The surface this nanobody covers is mostly β-strand, with nonpolar and aromatic side chains set among polar ones and loops at its margins. It belongs to a transposase IS204/IS1001/IS1096/IS1165 zinc-finger domain-containing protein from Cyanobacteriota, and the sequence may represent just one domain. All structures here are computed, and each change in binding reflects how a prediction rates that variant's interface, with nothing measured.

Target sequence: MQPLLTKLLNLPGVEVEDYYDLGDQLILDVEAQTDRATCPRCHQDSHHVHQNHPYLVRDLSISDRTVLLRVNRRQFKCLTFGKPFSEPLNFVGKRRKHTDRFCKAMVQQLIHSDAHNVAMNNGLTDEEVASIVKYIAKKT

Starting nanobody: QVQLVESGGGLVQPRGSLRLSCAASGFTSDNALMSWYRQAPGKEREMVSTIFRGGDYENYSDSVKGRFTISRDNAKNTVYLHMNSLKPEDTAVYYCNAFDKKSTPWGQGTQVTVSS

This is the structural model for those sequences.
């Protein structure tokens, strides 16, 4: 557990467990701090972790180093129906590869630039930028 | 006991190709970040390529983009580095490493020499 990195990352309800320095990239292992999740079918809390399902999500850069979160997204077992469900996360959309705050930063760059320039400057494809814009437009 | 063994290095002419192998034992690599590094004489060890799972994330240093491809075979618990269009600048000892919760110790590596 990395208390200082958890505070510096500043993602509410998220804890940094470890980090890896790959040179121009920094990987943070993160997990939600809660010990339970609410089942979307029965609306009861479950504390029974079924399995872990880590994946990578890009966050804002730190001192020109690309930051990736290896998100340990947990699946809980519904105590009523026994069906697994994934915990919700408040910092990244479902199946998104970038944190919400990264996506918002990309949209802010579009105020004085175009999608191709934003894509080039951030190592994204034009399609990724377009997807980010659509995603952020729906949230607003 | 976590162990990674590099192999497949050798002497090759410029514009040649090699495939390096990193055989893993003592852990399940499904959720590990697997990386290739290299160290030329008198230089610092540098990242060459990293893979997460079977393609969810692949990264390459600028010096090897378009020439090298990282891949993995989960059935063999093995990661490969396919090196094409080799240059004398690619001459180095190549190491692999894994990051699941802790990194593995560095091994002996495998020597790649690109001669003129």
């Amino acid at each position: 557990m990395q208390p200082l990195l958890t505070k510096l990352l500043n993602l509410p309800g998220v804890e940094v467990e470890d980090y890896y320095d790959l040179g121009d990239q920094l990987i943070l292992d993160v997990e939600a701090q809660t010990d339970r999740a609410t089942c979307p079918r029965c609306h009861q809390d479950s504390h029974h972790v079924h399995q872990n399902h880590p994946y990578l999500v890009r966050d804002l850069s730190i001192s020109d180093r690309t930051v990736l979160l290896r998100v340990n997204r947990r699946q809980f077992k519904c105590l009523t129906f026994g069906k697994p469900f994934s915990e919700p996360l408040n910092f990244v959309g479902k199946r998104r590869k970038h944190t919400d705050r990264f996506c918002k930063a990309m949209v802010q760059q579009l105020i004085h630039s175009d999608a191709h320039n934003v894509a080039m400057n951030n190592g994204l494809t034009d399609e990724e930028v377009a997807s980010i814009v659509k995603y952020i437009a729906k949230k607003t | 006991q976590v162990q990674l063994v590099e192999s497949g290095g050798g002497l090759v002419q410029p514009r040649g190709s090699l495939r390096l192998s990193c055989a893993a034992s003592g852990f399940t690599s499904d959720n590990a970040l697997m990386s290739w590094y290299r160290q030329a004489p008198g230089k610092e060890r540098e990242m060459v390529s990293t893979i997460f799972r079977g393609g969810d994330y692949e990264n390459y240093s600028d010096s090897v983009k378009g020439r090298f491809t990282i891949s993995r075979d989960n059935a063999k618990n093995t990661v490969y580095l396919h090196m094409n269009s080799l240059k004398p600048e690619d001459t180095a000892v190549y190491y692999c490493n894994a990051f699941d919760k802790k990194s593995t110790p560095w091994g002996q590596g495998t020597q790649v020499t690109v001669s003129s």

Numbering runs sequentially along each chain, without an antibody scheme. In the starting model, CDR1 touches target Ile27, Pro54 and Arg70. CDR2 covers the target's Pro54 to Leu56 stretch and reaches its Gln25, Leu68 and Arg70, while CDR3 meets target Tyr20, Leu22 and Arg70. Every substitution is in the binder, and each variant is compared with the baseline, the best design up to that point.

## Variant 1: positions 33 and 57

Leu33 to Ser in CDR1, together with Tyr57 to Lys in CDR2, gives a much lower predicted affinity. In the baseline, Leu33 packs against target Ile27 and Arg70, while Tyr57 hydrogen-bonds to target Gln25 and lies on target Leu56 and Leu68. The variant has no reliable pose. A small polar side chain and a charged one probably cover this nonpolar patch poorly, though their effects cannot be separated.

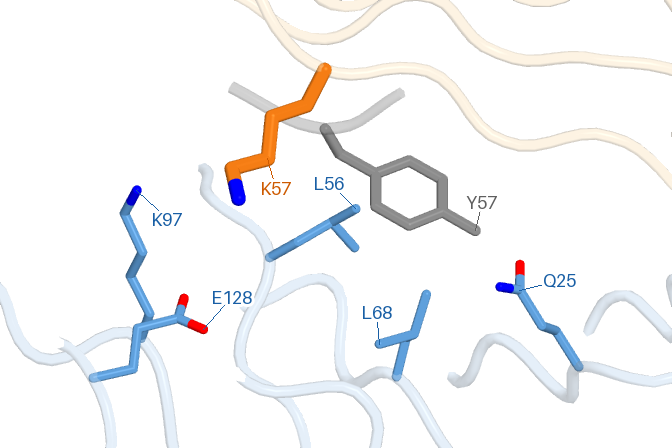
Tyr57 to Lys near target Gln25, Leu56, Leu68 and Lys97, with the old side chain gray, the new one orange and target residues blue. Dashes in these pictures mark polar contacts in a single prediction; some don't hold up in repeat predictions, and the text doesn't count them.

## Variant 2: positions 52 and 99

With Phe52 to Trp in CDR2 and Phe99 to Ala in CDR3, predicted affinity is higher. Trp52 keeps the contacts with target Leu56 and Arg70 and trades target Tyr55 for Pro54. Ala99 gives up packing on target Tyr20 and Leu22 but retains its backbone hydrogen bond to target Arg70, whereas binder Asp100 loses its own.

The pose shifts and brings in the framework: binder Tyr37 hydrogen-bonds to target Gln25 and the Leu22 backbone, and the backbone of binder Met47 bonds to target Asp24. A larger ring in one loop and less bulk in another may allow this seating. Both substitutions enter the baseline.

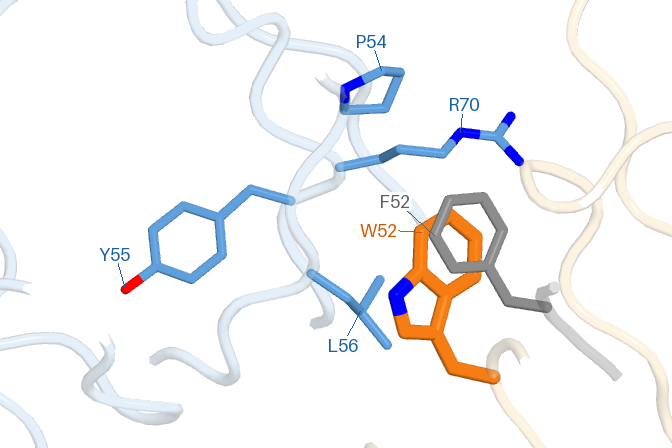
Phe52 to Trp beside target Pro54, Tyr55, Leu56 and Arg70.

## Variant 3: positions 31 and 50

The predicted effect of Asn31 to Gln in CDR1 and Thr50 to Val in CDR2 is strongly negative. Asn31 rests on target Pro54 and bonds through its backbone to target Arg70, and Thr50 hydrogen-bonds to target Gln25. Neither replacement holds a steady contact, and the shifted pose loses framework bonds to target Leu22 and Asp24. Valine is about threonine's size but lacks its hydroxyl, a plausible cost, although the longer Gln31 could also contribute.

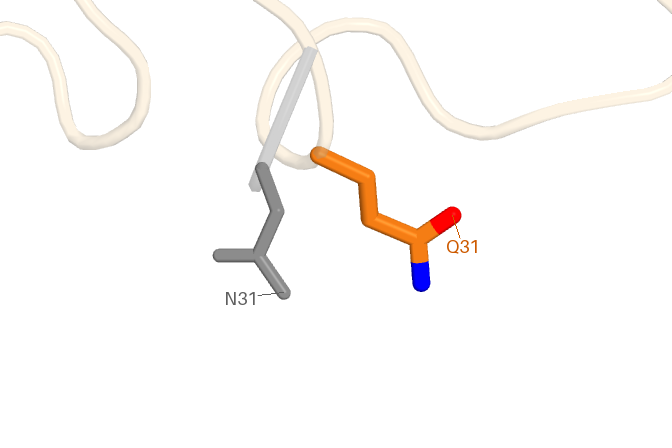
Asn31 to Gln, with the old binder laid onto the new pose and no target residue near enough to draw.

## Variant 4: positions 33 and 99

Predicted affinity is far lower for Leu33 to Val with Ala99 to Pro. The baseline has Leu33 against target Ile27 and the Ala99 backbone bonded to target Arg70, but the variant cannot be placed with confidence. Valine has less reach than leucine, and proline restricts the backbone and removes its amide hydrogen. Either could be responsible.

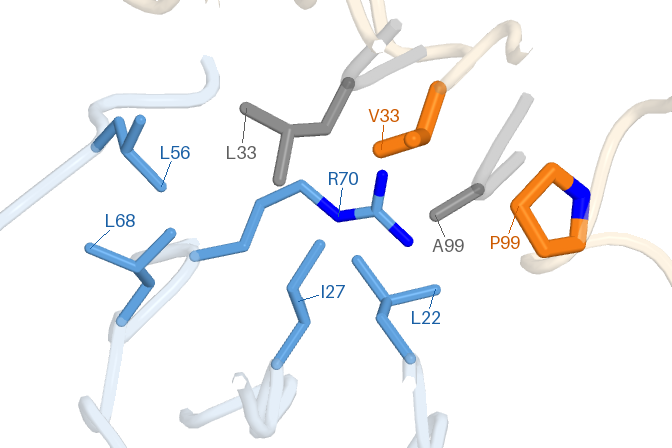
Leu33 to Val and Ala99 to Pro among target Leu22, Ile27, Leu56, Leu68 and Arg70.

## Variant 5: positions 33 and 100

Combining Leu33 to Pro with Asp100 to Ala in CDR3 has a large negative predicted effect, and no dependable pose emerges. Asp100 only grazes target Tyr20 and Arg70 in the baseline, so the leucine that packs on target Ile27 seems the likelier loss. This pair alone cannot establish that.

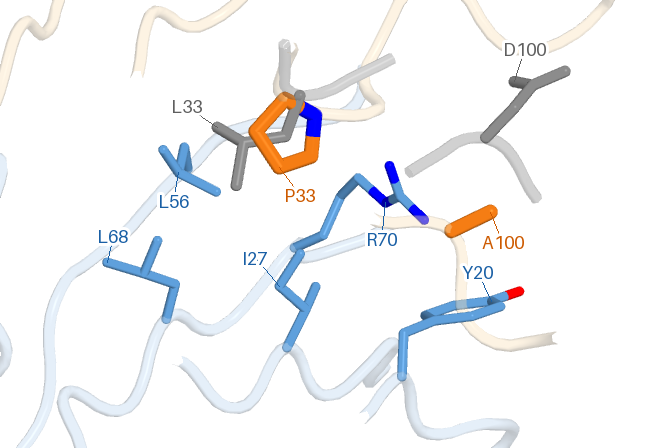
Leu33 to Pro and Asp100 to Ala, laid onto the baseline pose near target Tyr20, Ile27, Leu56, Leu68 and Arg70.

## Variant 6: positions 33 and 57

Leu33 to Val, now paired with Tyr57 to Arg, leaves predicted affinity much lower. The original side chains cover target Ile27, Leu56 and Leu68 between them, and without them the pose is uncertain. As in variant 1, a shorter residue at 33 accompanies a positive charge at 57, so the pattern suggests a need for nonpolar cover without showing which position matters more.

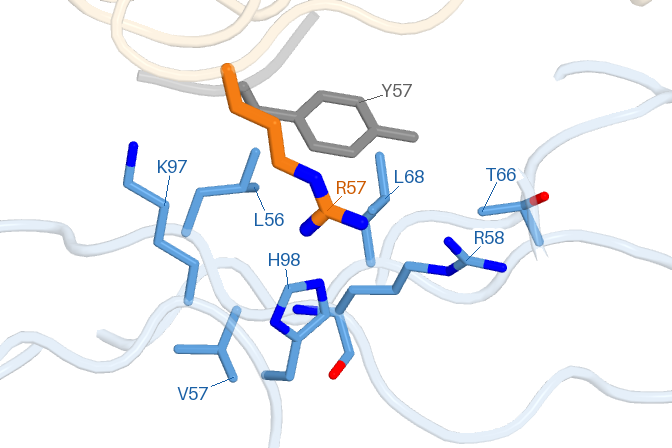
Tyr57 to Arg, laid onto the baseline pose near target Leu56, Arg58, Thr66, Leu68 and Lys97.

## Variant 7: position 100

On its own, Asp100 to Glu has a positive predicted effect. The side chain keeps its charge and gains a methylene, yet both residues merely brush target Tyr20 and Arg70. The contacts do not explain the improvement. Glu100 is carried forward.

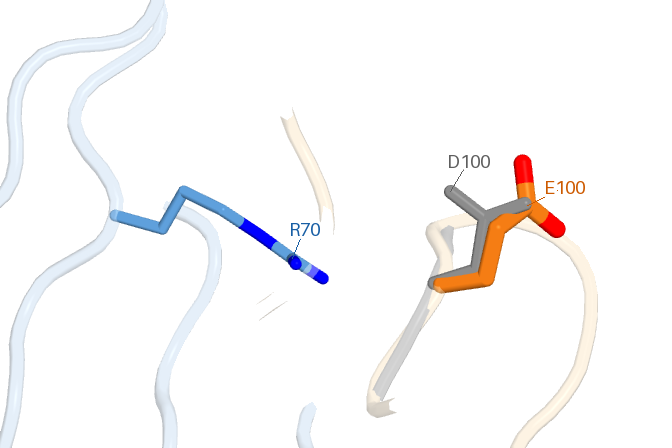
Asp100 to Glu beside target Arg70.

## Variant 8: position 33

Leu33 to Pro alone makes predicted affinity far lower. In the current baseline, the leucine packs against target Ile27, Leu56 and Leu68, and with proline there is no credible pose. This substitution is therefore enough to disrupt the modelled complex, probably by removing the side chain that spans the patch, perhaps also by straining the backbone.

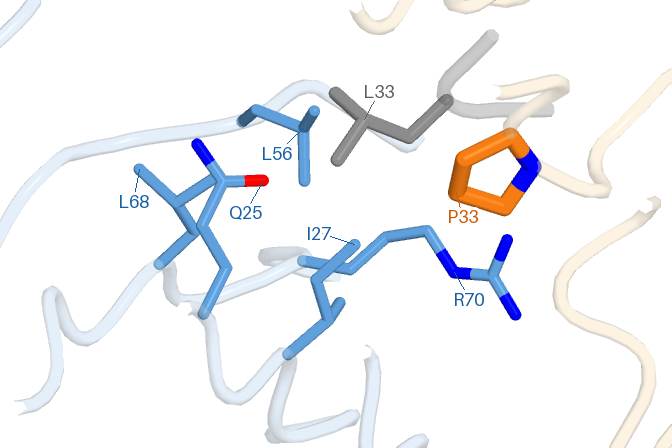
Leu33 to Pro facing target Gln25, Ile27, Leu56, Leu68 and Arg70.

## Variant 9: positions 50 and 101

For Thr50 to Val with Lys101 to Pro in CDR3, the predicted effect is sharply negative. Val50 packs on target Leu22 in place of threonine's hydrogen bond to target Gln25, while position 101 is peripheral with either residue. The pose moves, and binder Tyr57 picks up a bond to target Gln25 as binder Tyr37 loses its bond there. Both Val50 variants shift, which suggests the hydroxyl helps locate the binder, but each carries a second substitution.

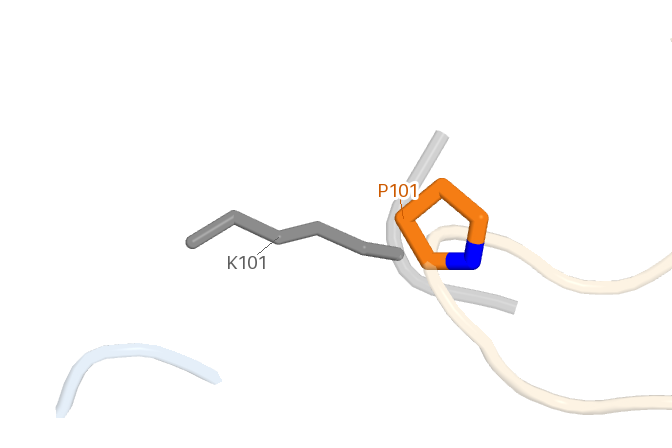
Lys101 to Pro, with the old binder laid onto the new pose and no target residue within drawing range.

## Variant 10: positions 35 and 52

Ser35 to Gly in CDR1 plus Trp52 to Arg yields a much lower predicted affinity. Ser35 has only a glancing contact with target Gln25, whereas Trp52 lies against target Pro54, Leu56 and Arg70. No trustworthy pose remains. Replacing a broad ring with a positive charge beside the target's arginine is a likely cause, though glycine may also loosen the binder's strand.

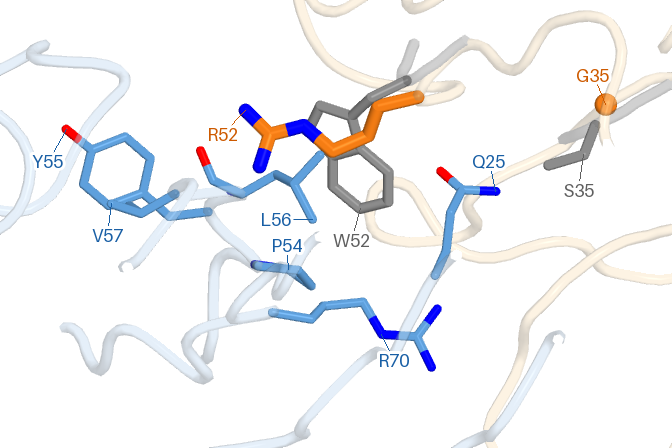
Trp52 to Arg and Ser35 to Gly, laid onto the baseline pose near target Gln25, Pro54, Tyr55, Leu56 and Arg70.

## Variant 11: position 55

The single substitution Gly55 to Ser in CDR2 has a strongly negative predicted effect. Neither residue touches the target steadily, yet the pose shifts. Binder Tyr37 loses its bonds to target Leu22 and Gln25, and binder Met47 no longer packs on target Asp24. The effect appears indirect: glycine may permit a loop conformation that serine disfavors.

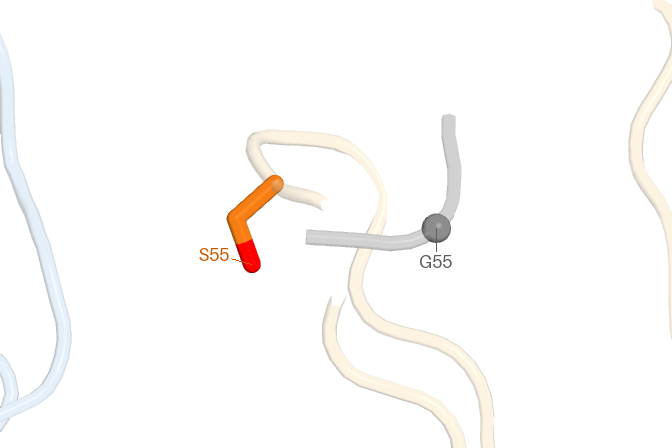
Gly55 to Ser, with the old binder laid onto the new pose and no target residue close enough to show.

## Variant 12: positions 50 and 104

Predicted affinity is lower with Thr50 to Gln and Thr104 to Asp in CDR3. Gln50 keeps the hydrogen bond to target Gln25 but loses the packing there, and Asp104 still lies against target Tyr20. Binder Tyr37 switches its bond from target Gln25 to Asp24, and binder Asn31 loses its hold on target Pro54 and Arg70. The preserved local contacts may explain why this loss is smaller than the earlier ones.

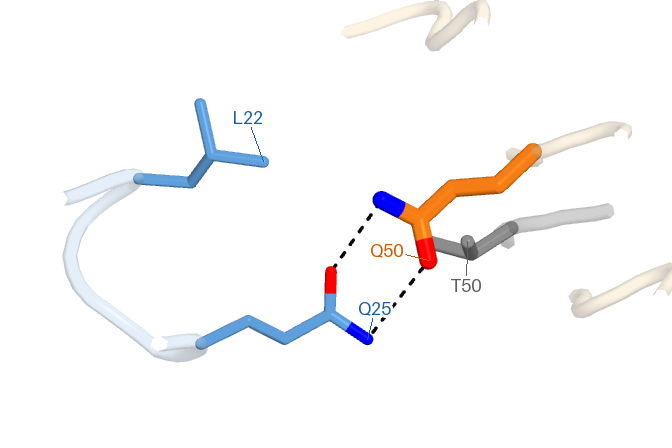
Thr50 to Gln beside target Leu22 and Gln25.

## Variant 13: positions 32 and 56

Ala32 to Pro in CDR1 and Asp56 to Asn in CDR2 together leave predicted affinity far lower. Ala32 skims target Arg70, and the Asp56 backbone bonds to target Lys97. In the shifted pose neither replacement keeps a steady contact, and binder Asn31 leaves target Pro54. Proline may distort CDR1, or removing the negative charge may weaken attraction to the lysine.

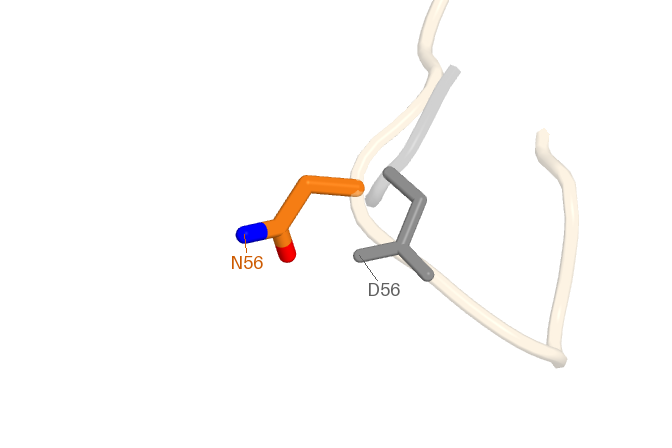
Asp56 to Asn, with the old binder laid onto the new pose and no target residue near enough to appear.

## Variant 14: positions 32 and 99

The predicted effect is positive for Ala32 to Ser with Ala99 to Val. Position 32 still only skims target Arg70. Val99 keeps the backbone bond to that arginine and adds packing against target Tyr20, Leu22 and Ile27. Elsewhere, binder Asp56 forms a salt bridge with target Lys97, while binder Arg53 loses its bond to the target Pro54 backbone. Valine plausibly fills space that alanine leaves empty, but its contribution is not isolated. Both substitutions join the baseline.

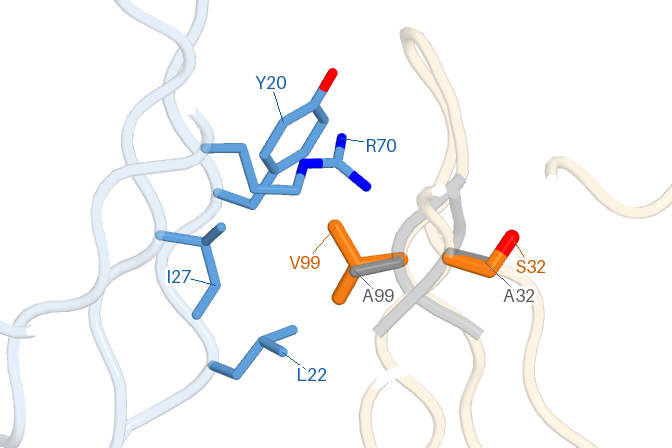
Ala99 to Val and Ala32 to Ser with target Tyr20, Leu22, Ile27 and Arg70.

## Variant 15: positions 56 and 99

With Asp56 to Gly and Val99 to Phe, predicted affinity is much lower. Gly56 cannot form the salt bridge and hardly reaches target Lys97. Phe99 packs on the same target residues as valine but loses the backbone bond to target Arg70, and binder Leu33 loses contact with target Leu56 and Arg70. Phenylalanine makes that backbone bond in the starting design, so any crowding would be specific to this arrangement. The missing charge is an equally reasonable explanation.

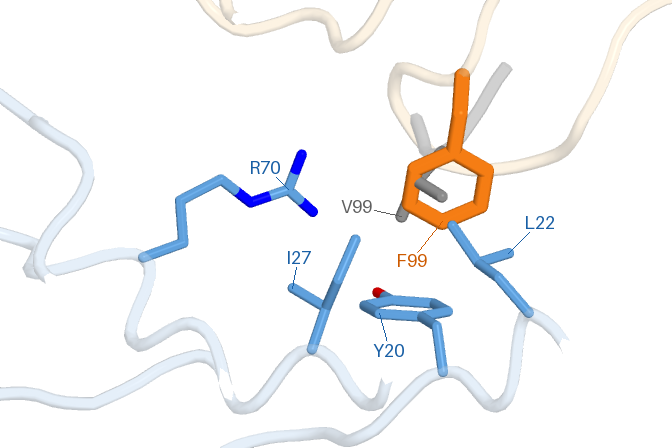
Val99 to Phe against target Tyr20, Leu22, Ile27 and Arg70.

## Variant 16: position 104

Thr104 to Trp has a large negative predicted effect. Threonine packs against target Tyr20 and Leu22, whereas tryptophan finds no steady contact. The pose shifts, taking binder Leu33 off target Leu56 and Leu68 and breaking the bond from binder Tyr37 to the target Leu22 backbone. The indole is probably too bulky for the space threonine occupies.

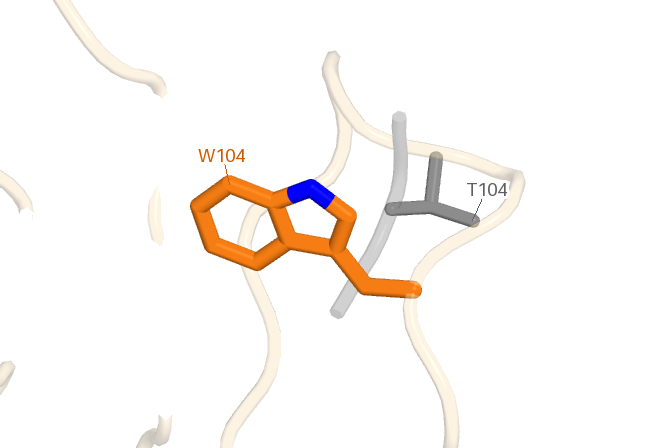
Thr104 to Trp, with the old binder laid onto the new pose and no target residue close enough to draw.

## The resulting design and its interface

The best design overall is variant 14, which differs from the start by Ala32 to Ser, Phe52 to Trp, Phe99 to Val and Asp100 to Glu. Its predicted affinity is far higher than the starting nanobody's, and its interface is modelled with confidence.

Final nanobody: QVQLVESGGGLVQPRGSLRLSCAASGFTSDNSLMSWYRQAPGKEREMVSTIWRGGDYENYSDSVKGRFTISRDNAKNTVYLHMNSLKPEDTAVYYCNAVEKKSTPWGQGTQVTVSS

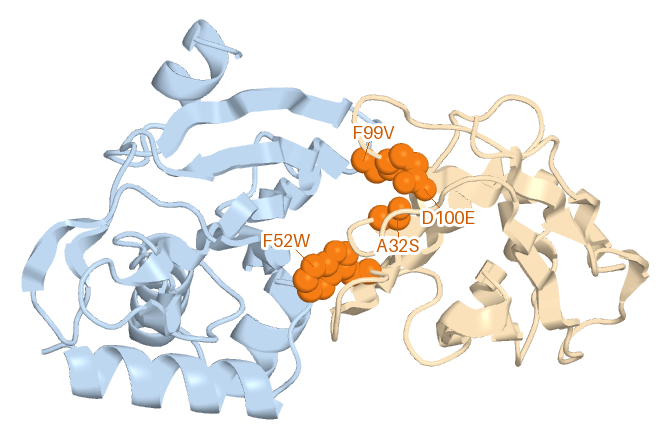
The whole final complex, with the target pale blue, the binder pale orange and side chains that differ from the start as orange spheres.

The predictions favor nonpolar cover across the target's strands. Binder Leu33 spans target Ile27, Leu56 and Leu68, with binder Tyr57 alongside and the broad ring of Trp52 over target Pro54 to Leu56. Beside target Tyr20 and Leu22, compact side chains such as binder Val99 and Thr104 are preferred.

Polar contacts surround that packing. Target Gln25 takes hydrogen bonds from the hydroxyls of binder Ser35, Tyr37 and Thr50. Target Arg70 bonds to the binder backbone at 31, 99 and 100, and target Asp24 to the backbone of binder Met47. At the edges, binder Asp56 pairs with target Lys97, and binder Lys102 with target Asp18.

The clearest changes to avoid, each predicted to be harmful on its own, are proline at binder position 33, serine in place of Gly55 and tryptophan at 104. With less certainty, because they appear only in pairs, the predictions also disfavor shorter side chains at 33, positive charges at 52 or 57, prolines at 32, 99 or 101, and loss of the hydroxyl at 50 or the negative charge at 56.